# A minibinder for a GIY-YIG nuclease family protein

The target is a GIY-YIG nuclease family protein from Pseudomonadota.

Target sequence: MDIPNFNGWVQFKDYKCITGVGLRGVYILAHFSHKPSSPPKLTSANIIYVGETTGQTIAKRLYQFSQSAFFAKRGHSGGLTYSNQFLKGVPNVAPPENLYVAILPVDRPEKEGKAFIKLIERAVIWEFFKKNGDYPACNTA

Starting binder sequence: QLPYDFDADIAEIVDEDIDFYRKHPEELPPDAERLRRFAAGEGDEMLREVARRFLARMPEYASQ

Folding the sequences together gives this model.
Amino acid sequence: MDIPNFNGWVQFKDYKCITGVGLRGVYILAHFSHKPSSPPKLTSANIIYVGETTGQTIAKRLYQFSQSAFFAKRGHSGGLTYSNQFLKGVPNVAPPENLYVAILPVDRPEKEGKAFIKLIERAVIWEFFKKNGDYPACNTA
Amino acid sequence: QLPYDFDADIAEIVDEDIDFYRKHPEELPPDAERLRRFAAGEGDEMLREVARRFLARMPEYASQ
């Protein structure tokens, strides 16, 4: 399956500035010790989460991730998983400097966009699984 | 593609956060110091603006 190129990588703290962040779509989170090369490689073992939003902007969904991951606020299961796996469940922390984000904004009509977003999310997870032998660390399915 | 309306998203998020923590006060951080650090620039830009507006609208919490 041909998956479109993602916009990124950008440090998570700068997610507001990513082109297309005001649209719905798919996003991926990864840990890099140094800024990685573009375009994003979707099978990189450094990827720790693949997420989507069909009803909210990517910006709002990433904010919700940050609240769950860094403040332990309910609302984003991937964020809570991130906190438990990488932050020992300690709330009230700043986003790690090594956390990066890339996005695929989707500007398609209502139902078509929803179907495409869900297809792409699953396709990205499948390509990761084929290469790496498991789900990304913060994905349960 | 229309310009991203950052301020409108922030306003909605702040309203949602205030409503959430009033309904779930046990999930509010027990110490406001970290949230003040985010508001002063330690957090990402979205979190910084939400933190600033949240503290302004919840003065009892902000004074801790």
């Amino acid at each position: 399956m041909d998956i479109p190129n993602f916009n990124g990588w950008v440090q998570f703290k700068d997610y507001k500035c990513i082109t297309g962040v005001g649209l719905r779509g798919v996003y991926i989170l990864a840990h890099f010790s140094h800024k990685p090369s573009s375009p994003p490689k979707l099978t990189s073992a450094n990827i720790i989460y693949v997420g989507e939003t069909t009803g909210q902007t990517i910006a709002k969904r990433l904010y919700q991730f940050s609240q769950s991951a860094f403040f332990a606020k309910r609302g984003h299961s991937g964020g809570l998983t991130y906190s438990n796996q990488f932050l020992k469940g300690v709330p009230n922390v700043a986003p790690p400097e090594n956390l990066y984000v890339a996005i695929l904004p989707v500007d398609r009509p209502e139902k078509e966009g929803k179907a495409f977003i869900k297809l792409i999310e699953r396709a990205v997870i499948w390509e990761f699984f084929k290469k790496n032998g498991d789900y990304p660390a913060c994905n349960t399915a | 593609q229309l310009p991203y309306d950052f301020d409108a998203d922030i306003a909605e998020i702040v309203d949602e956060d205030i409503d959430f923590y009033r309904k779930h006060p046990e999930e509010l951080p027990p110490d406001a110091e970290r949230l003040r650090r985010f508001a002063a620039g330690e957090g990402d830009e979205m979190l910084r603006e939400v933190a600033r507006r949240f503290l302004a609208r919840m003065p009892e919490y902000a004074s801790q």

All structures and binding changes described here are computational predictions, and none is confirmed by measurement.

## The target's Y63 and F71 surface

The substitution F to Y at position 38 is evaluated for its effect on binding, and the prediction is unfavorable. In the starting design, F38 on the binder's second helix rests against target F71 and A94. The mutant has no reliably modelled pose, but the added hydroxyl may be poorly suited to this nonpolar patch. The starting design remains the incumbent, the best design so far.

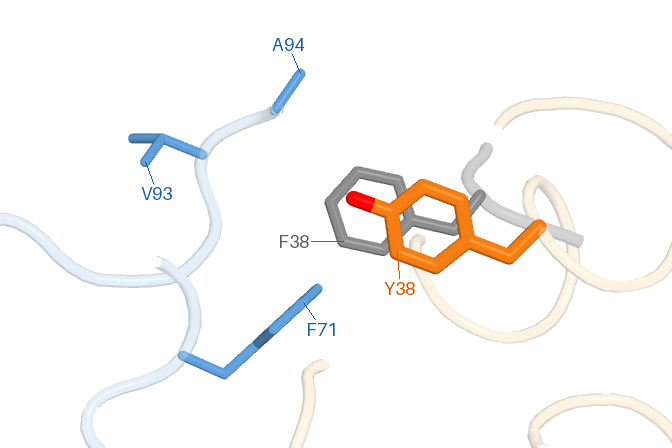
F to Y at binder position 38, with the old side chain in gray, the new one in orange, and target F71, V93 and A94 in blue. Throughout, dashed lines are the polar contacts of just the one model drawn; the description keeps to bonds found in a majority of the models.

After I to T at position 13, the binder is predicted to bind more loosely. I13, on the binder's first helix, lies against target K60 and Y63. Threonine keeps the branched shape but is smaller and more polar, so it probably covers the aromatic ring and the lysine's hydrocarbon stem less well. Its own contacts are uncertain, and I13 stays.

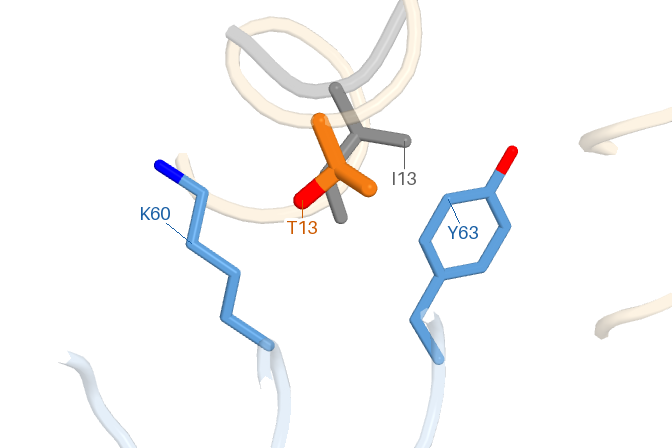
I to T at binder position 13, beside target K60 and Y63.

If the binder is given I to L at position 13 and M to L at position 46, it is expected to bind the target worse. Binder I13 touches target K60 and Y63, while M46, on the binder's third helix, reaches target Y15, A59 and Y63. Both substitutions preserve hydrophobicity, which suggests a problem of shape. The mutant cannot be placed with confidence and does not separate the two effects, and neither substitution is kept.

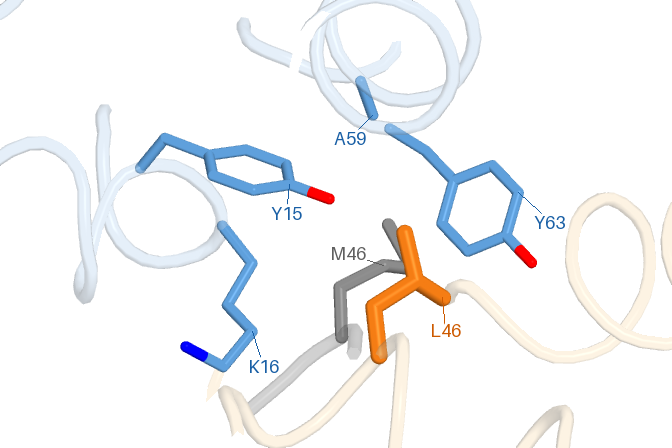
M to L at binder position 46, among target Y15, K16, A59 and Y63.

For Y to F at position 21, the predicted effect on binding is unfavorable. Y21, on the binder's first helix, leans on target K73. Phenylalanine keeps the ring and removes only the hydroxyl, which has no modelled hydrogen bond to the target. With no dependable pose for the mutant, the contacts leave the loss unexplained. Y21 is retained.

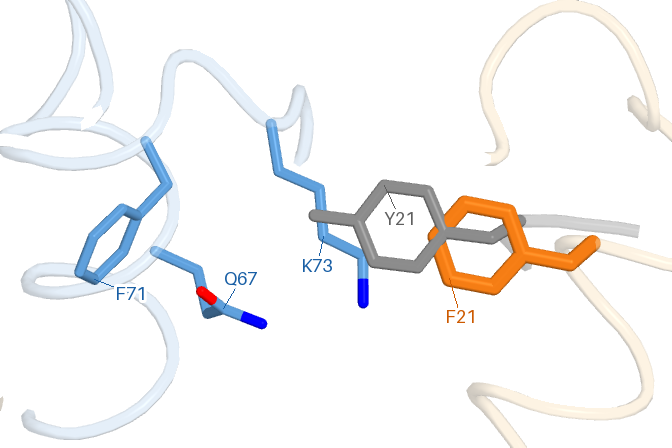
Y to F at binder position 21, near target Q67, F71 and K73.

## Around target K60 and along its helix

After D to M at position 9, the binder is predicted to bind tighter. On the binder's first helix, D9 hydrogen-bonds to target T57, whereas M9 settles against target A59 and K60. Binder Y4 leaves target V21 and takes up both packing and a hydrogen bond with T57, and binder R34 gains a hydrogen bond to the backbone of target F71. The flexible methionine seems to add nonpolar contact while a neighbor takes over the polar role. This mutant becomes the incumbent.

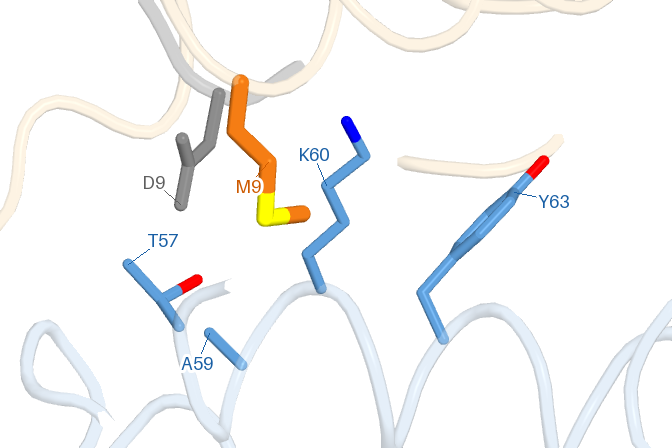
D to M at binder position 9, with target T57, A59, K60 and Y63.

Given E to R at position 12 and R to D at position 34, the binder is expected to bind far worse. In the incumbent, binder E12 forms a salt bridge with target K60, and binder R34 lies against target F71 and bonds to its backbone. No trustworthy pose emerges for the mutant. Arginine could repel the lysine, and aspartate cannot donate the same hydrogen bond, so either charge reversal could be responsible. Both are dropped.

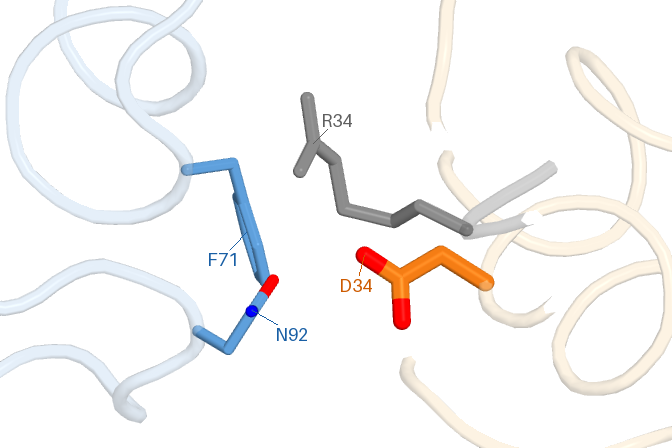
R to D at binder position 34, overlaid on the incumbent's pose, with target F71 and N92.

The computed call on E to A at position 16 is strongly unfavorable for binding. E16, one helical turn from E12 on the binder, makes another salt bridge to target K60. Alanine has neither the charge nor the reach for this, and the mutant's placement is unresolved. The pairing with the lysine appears important, and E16 stays.

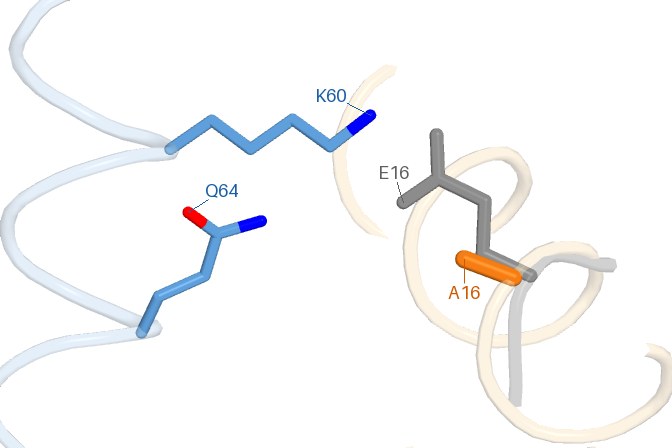
E to A at binder position 16, overlaid on the incumbent's pose, with target K60 and Q64.

After M to I at position 9, the binder is predicted to bind much more loosely. Binder M9 sits against target A59 and K60, but I9 only grazes target G22, T57 and A59. Binder Y4 also loses its hold on T57 and A59, although binder R37 gains a hydrogen bond to target N92. Hydrophobicity alone seems insufficient here, and methionine's long, unbranched shape probably matters. The incumbent keeps M9.

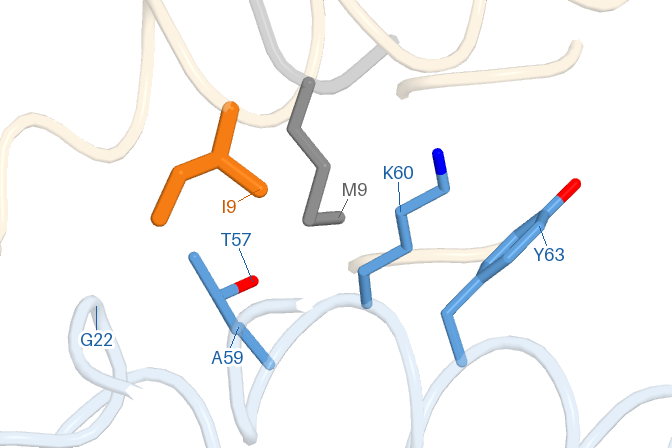
M to I at binder position 9, with target G22, T57, A59, K60 and Y63.

If the binder receives E to N at position 12 and L to R at position 47, it is expected to bind the target much worse. Neutral asparagine cannot keep the salt bridge from binder E12 to target K60. On the binder's third helix, L47 contacts target Y63, Q67 and F71, where a long, positive arginine may fit poorly. The new contacts cannot be modelled reliably, and the loss cannot be assigned to either substitution alone. The incumbent stands.

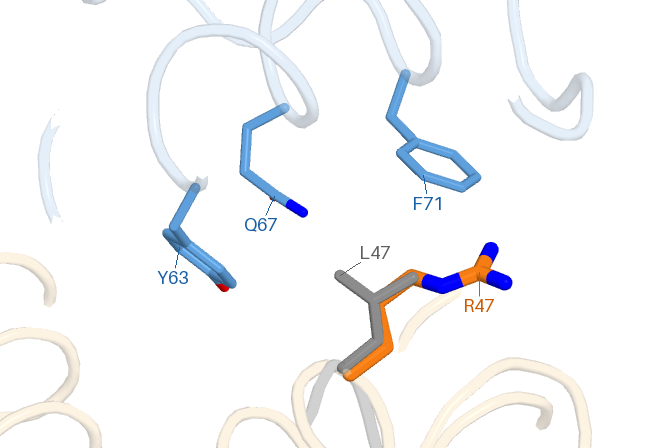
L to R at binder position 47, overlaid on the incumbent's pose, with target Y63, Q67 and F71.

## The two ends of the binder's first helix

The substitution H to N at position 24 is assessed for binding, and the prediction is unfavorable. This position lies in the loop after the binder's first helix, and neither the incumbent's histidine nor the mutant's asparagine makes a lasting contact with the target. The contacts therefore do not account for the result. H24 stays.

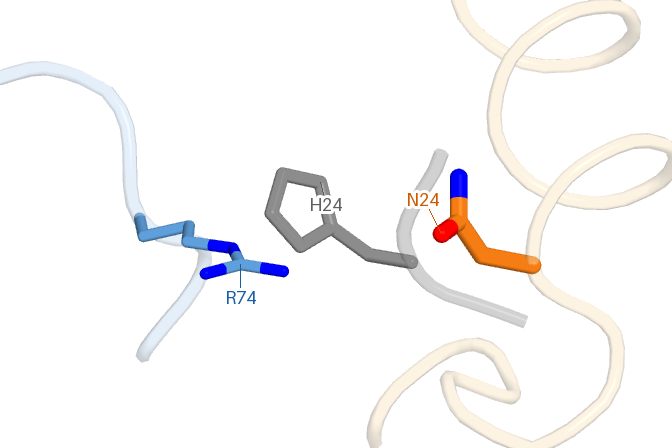
H to N at binder position 24, with target R74.

After F to S at position 6, predicted binding is much weaker. F6, early in the binder's first helix, spreads its ring over target K16, V21 and A59. A small, polar serine could cover little of that surface, and the mutant has no well-defined pose. The ring plausibly anchors this end of the helix, and it is retained.

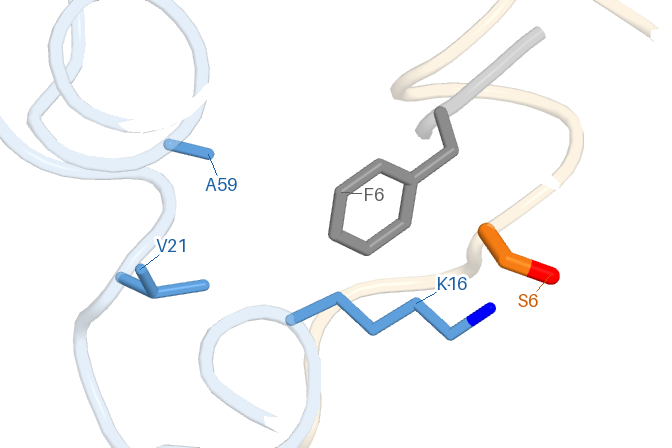
F to S at binder position 6, beside target K16, V21 and A59.

With Y to H at position 4, the binder is expected to bind the target far worse. Y4, in the binder's N-terminal loop, lies across target G22, T57 and A59 and hydrogen-bonds to T57. Histidine keeps no persistent contact, and the binder shifts on the target. The smaller ring probably cannot supply both the packing and the reach of the tyrosine hydroxyl. The incumbent is unchanged.

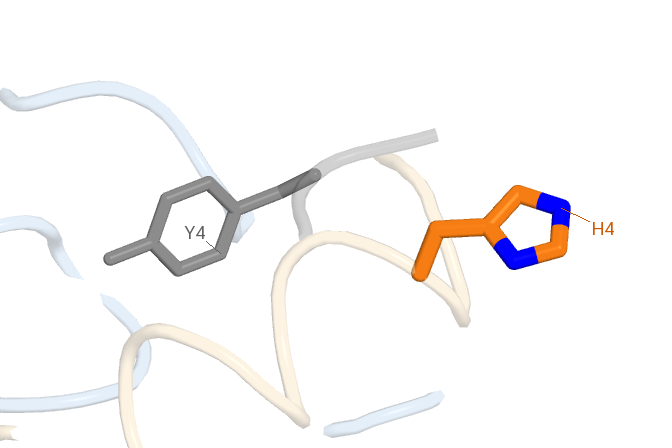
Y to H at binder position 4, with the incumbent overlaid on the mutant's pose and no target residue close enough to draw.

## Facing target Q67 and F71

F to I at position 38 and E to Q at position 60 are evaluated together, and the predicted effect on binding is favorable. Binder I38 rests on target F71 just as F38 does. Position 60, on the binder's third helix, has no stable target contact before or after. The contacts offer no clear explanation, and neither substitution can be credited alone. Both join M9 in the new incumbent.

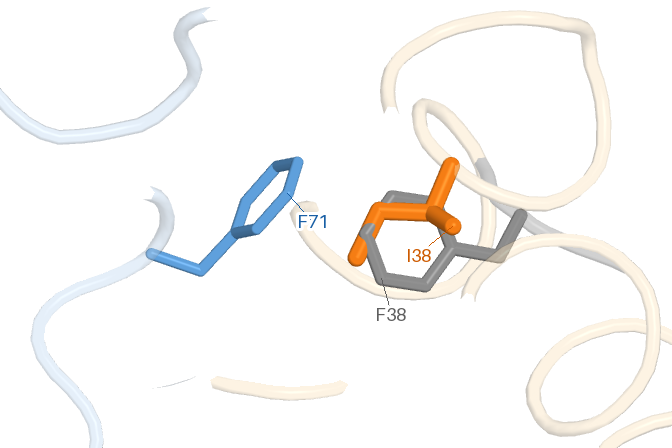
F to I at binder position 38, beside target F71.

After L to D at position 47, the binder is predicted to bind tighter. Binder L47 touches target Y63, S66, Q67 and F71, and D47 trades that packing for a hydrogen bond to Q67. Binder D44 exchanges a hydrogen bond with target S66 for a salt bridge with target K16. Binder M46 and F20 gain contact with target Y63 and R74, respectively, while binder F6 and I13 lose target V21 and K60.

A short carboxylate suits the glutamine's amide, and the gain may reflect both that bond and the surrounding adjustments. D47 is carried forward in the new incumbent.

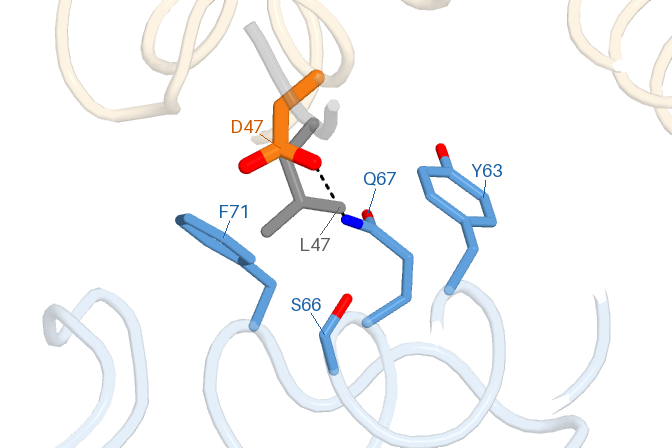
L to D at binder position 47, with target Y63, S66, Q67 and F71.

## The loop at target R74

If the binder is given E to R at position 27, it is expected to bind about as well as before. E27, on the binder's second helix, forms a salt bridge with target R74, while R27 only brushes that residue. The bridge seems to contribute little, perhaps because water competes for these charges and long side chains can move apart. The incumbent keeps E27.

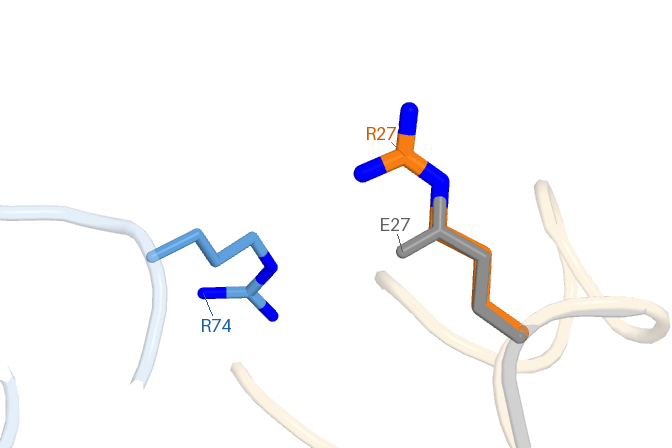
E to R at binder position 27, near target R74.

For E to F at position 27, the computed call on binding is neutral. Binder F27 replaces the salt bridge with packing against target R74, and binder F20 loses its own contact with that arginine. One ring may simply take the place of another, for no net gain. E27 again stays.

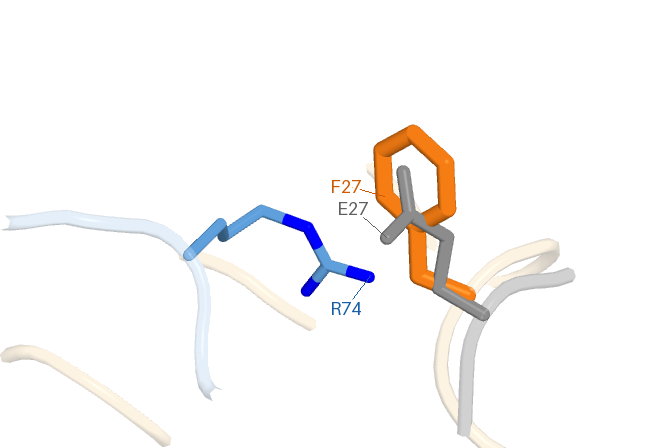
E to F at binder position 27, near target R74.

## The first helix against target Y63

After I to N at position 13, the binder is predicted to bind far more loosely. In the incumbent, binder I13 presses against target Y63, while the mutant yields no convincing pose. As with threonine, a polar side chain appears to be a poor partner for this aromatic surface. The substitution is not kept.

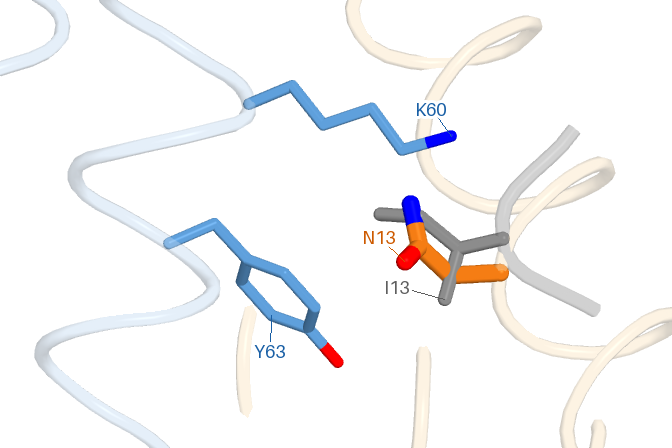
I to N at binder position 13, with target K60 and Y63.

Given I to L at position 13 alone, the binder is expected to bind much as before. Binder L13 keeps the contact with target Y63 and also reaches target K60, so nonpolar bulk seems to matter more than exact branching. This casts suspicion on M to L at position 46 in the earlier double mutant, although that mutant has a different background. The incumbent retains I13.

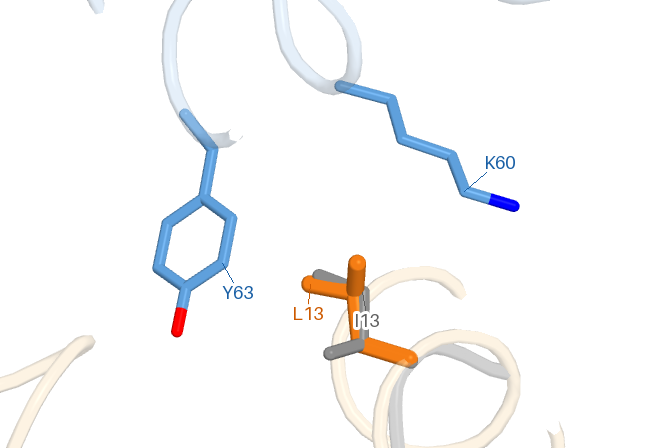
I to L at binder position 13, with target K60 and Y63.

## The whole interface

The best design carries D to M at position 9, F to I at position 38, L to D at position 47 and E to Q at position 60. It is predicted to bind far better than the starting design, and its interface is modelled with confidence.

Final binder sequence: QLPYDFDAMIAEIVDEDIDFYRKHPEELPPDAERLRRIAAGEGDEMDREVARRFLARMPQYASQ

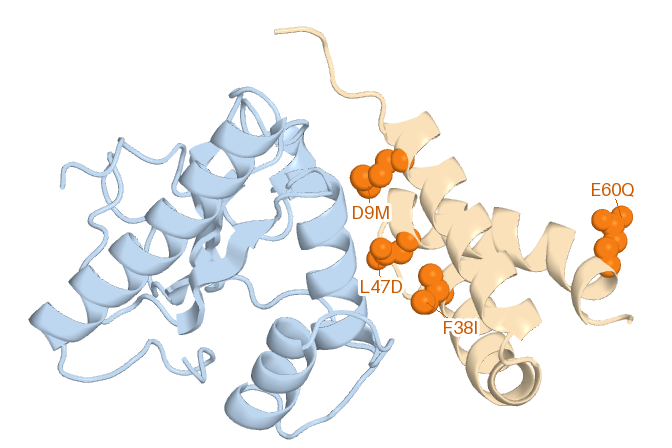
The final complex, with the target in pale blue, the binder in pale orange, and side chains that differ from the start as orange spheres.

Around target A59, the predictions favor large side chains with enough reach to pack: tyrosine at binder position 4, which also hydrogen-bonds to target T57, phenylalanine at 6 and methionine at 9. Against target Y63, they favor isoleucine or leucine at binder position 13, with binder M46 and V50 sharing that surface. Target F71 is covered by binder R34 and I38, although the isoleucine's benefit is not isolated.

Among polar contacts, the predictions favor acidic residues facing target K60, most clearly binder E16 and possibly E12, which is only changed in double mutants. Aspartate is preferred to leucine at binder position 47, opposite target Q67. Binder D17 and D44 pair with target K73 and K16, but their importance is untested. Salt bridges do not all appear equal, since binder position 27 tolerates losing its bridge to target R74.

On the binder, the predictions argue against histidine at position 4, serine at 6, isoleucine at 9, polar residues at 13 and alanine at 16. Even the modest changes to phenylalanine at 21, asparagine at 24 and tyrosine at 38 are expected to weaken binding, so chemical similarity alone is an unreliable guide on this target.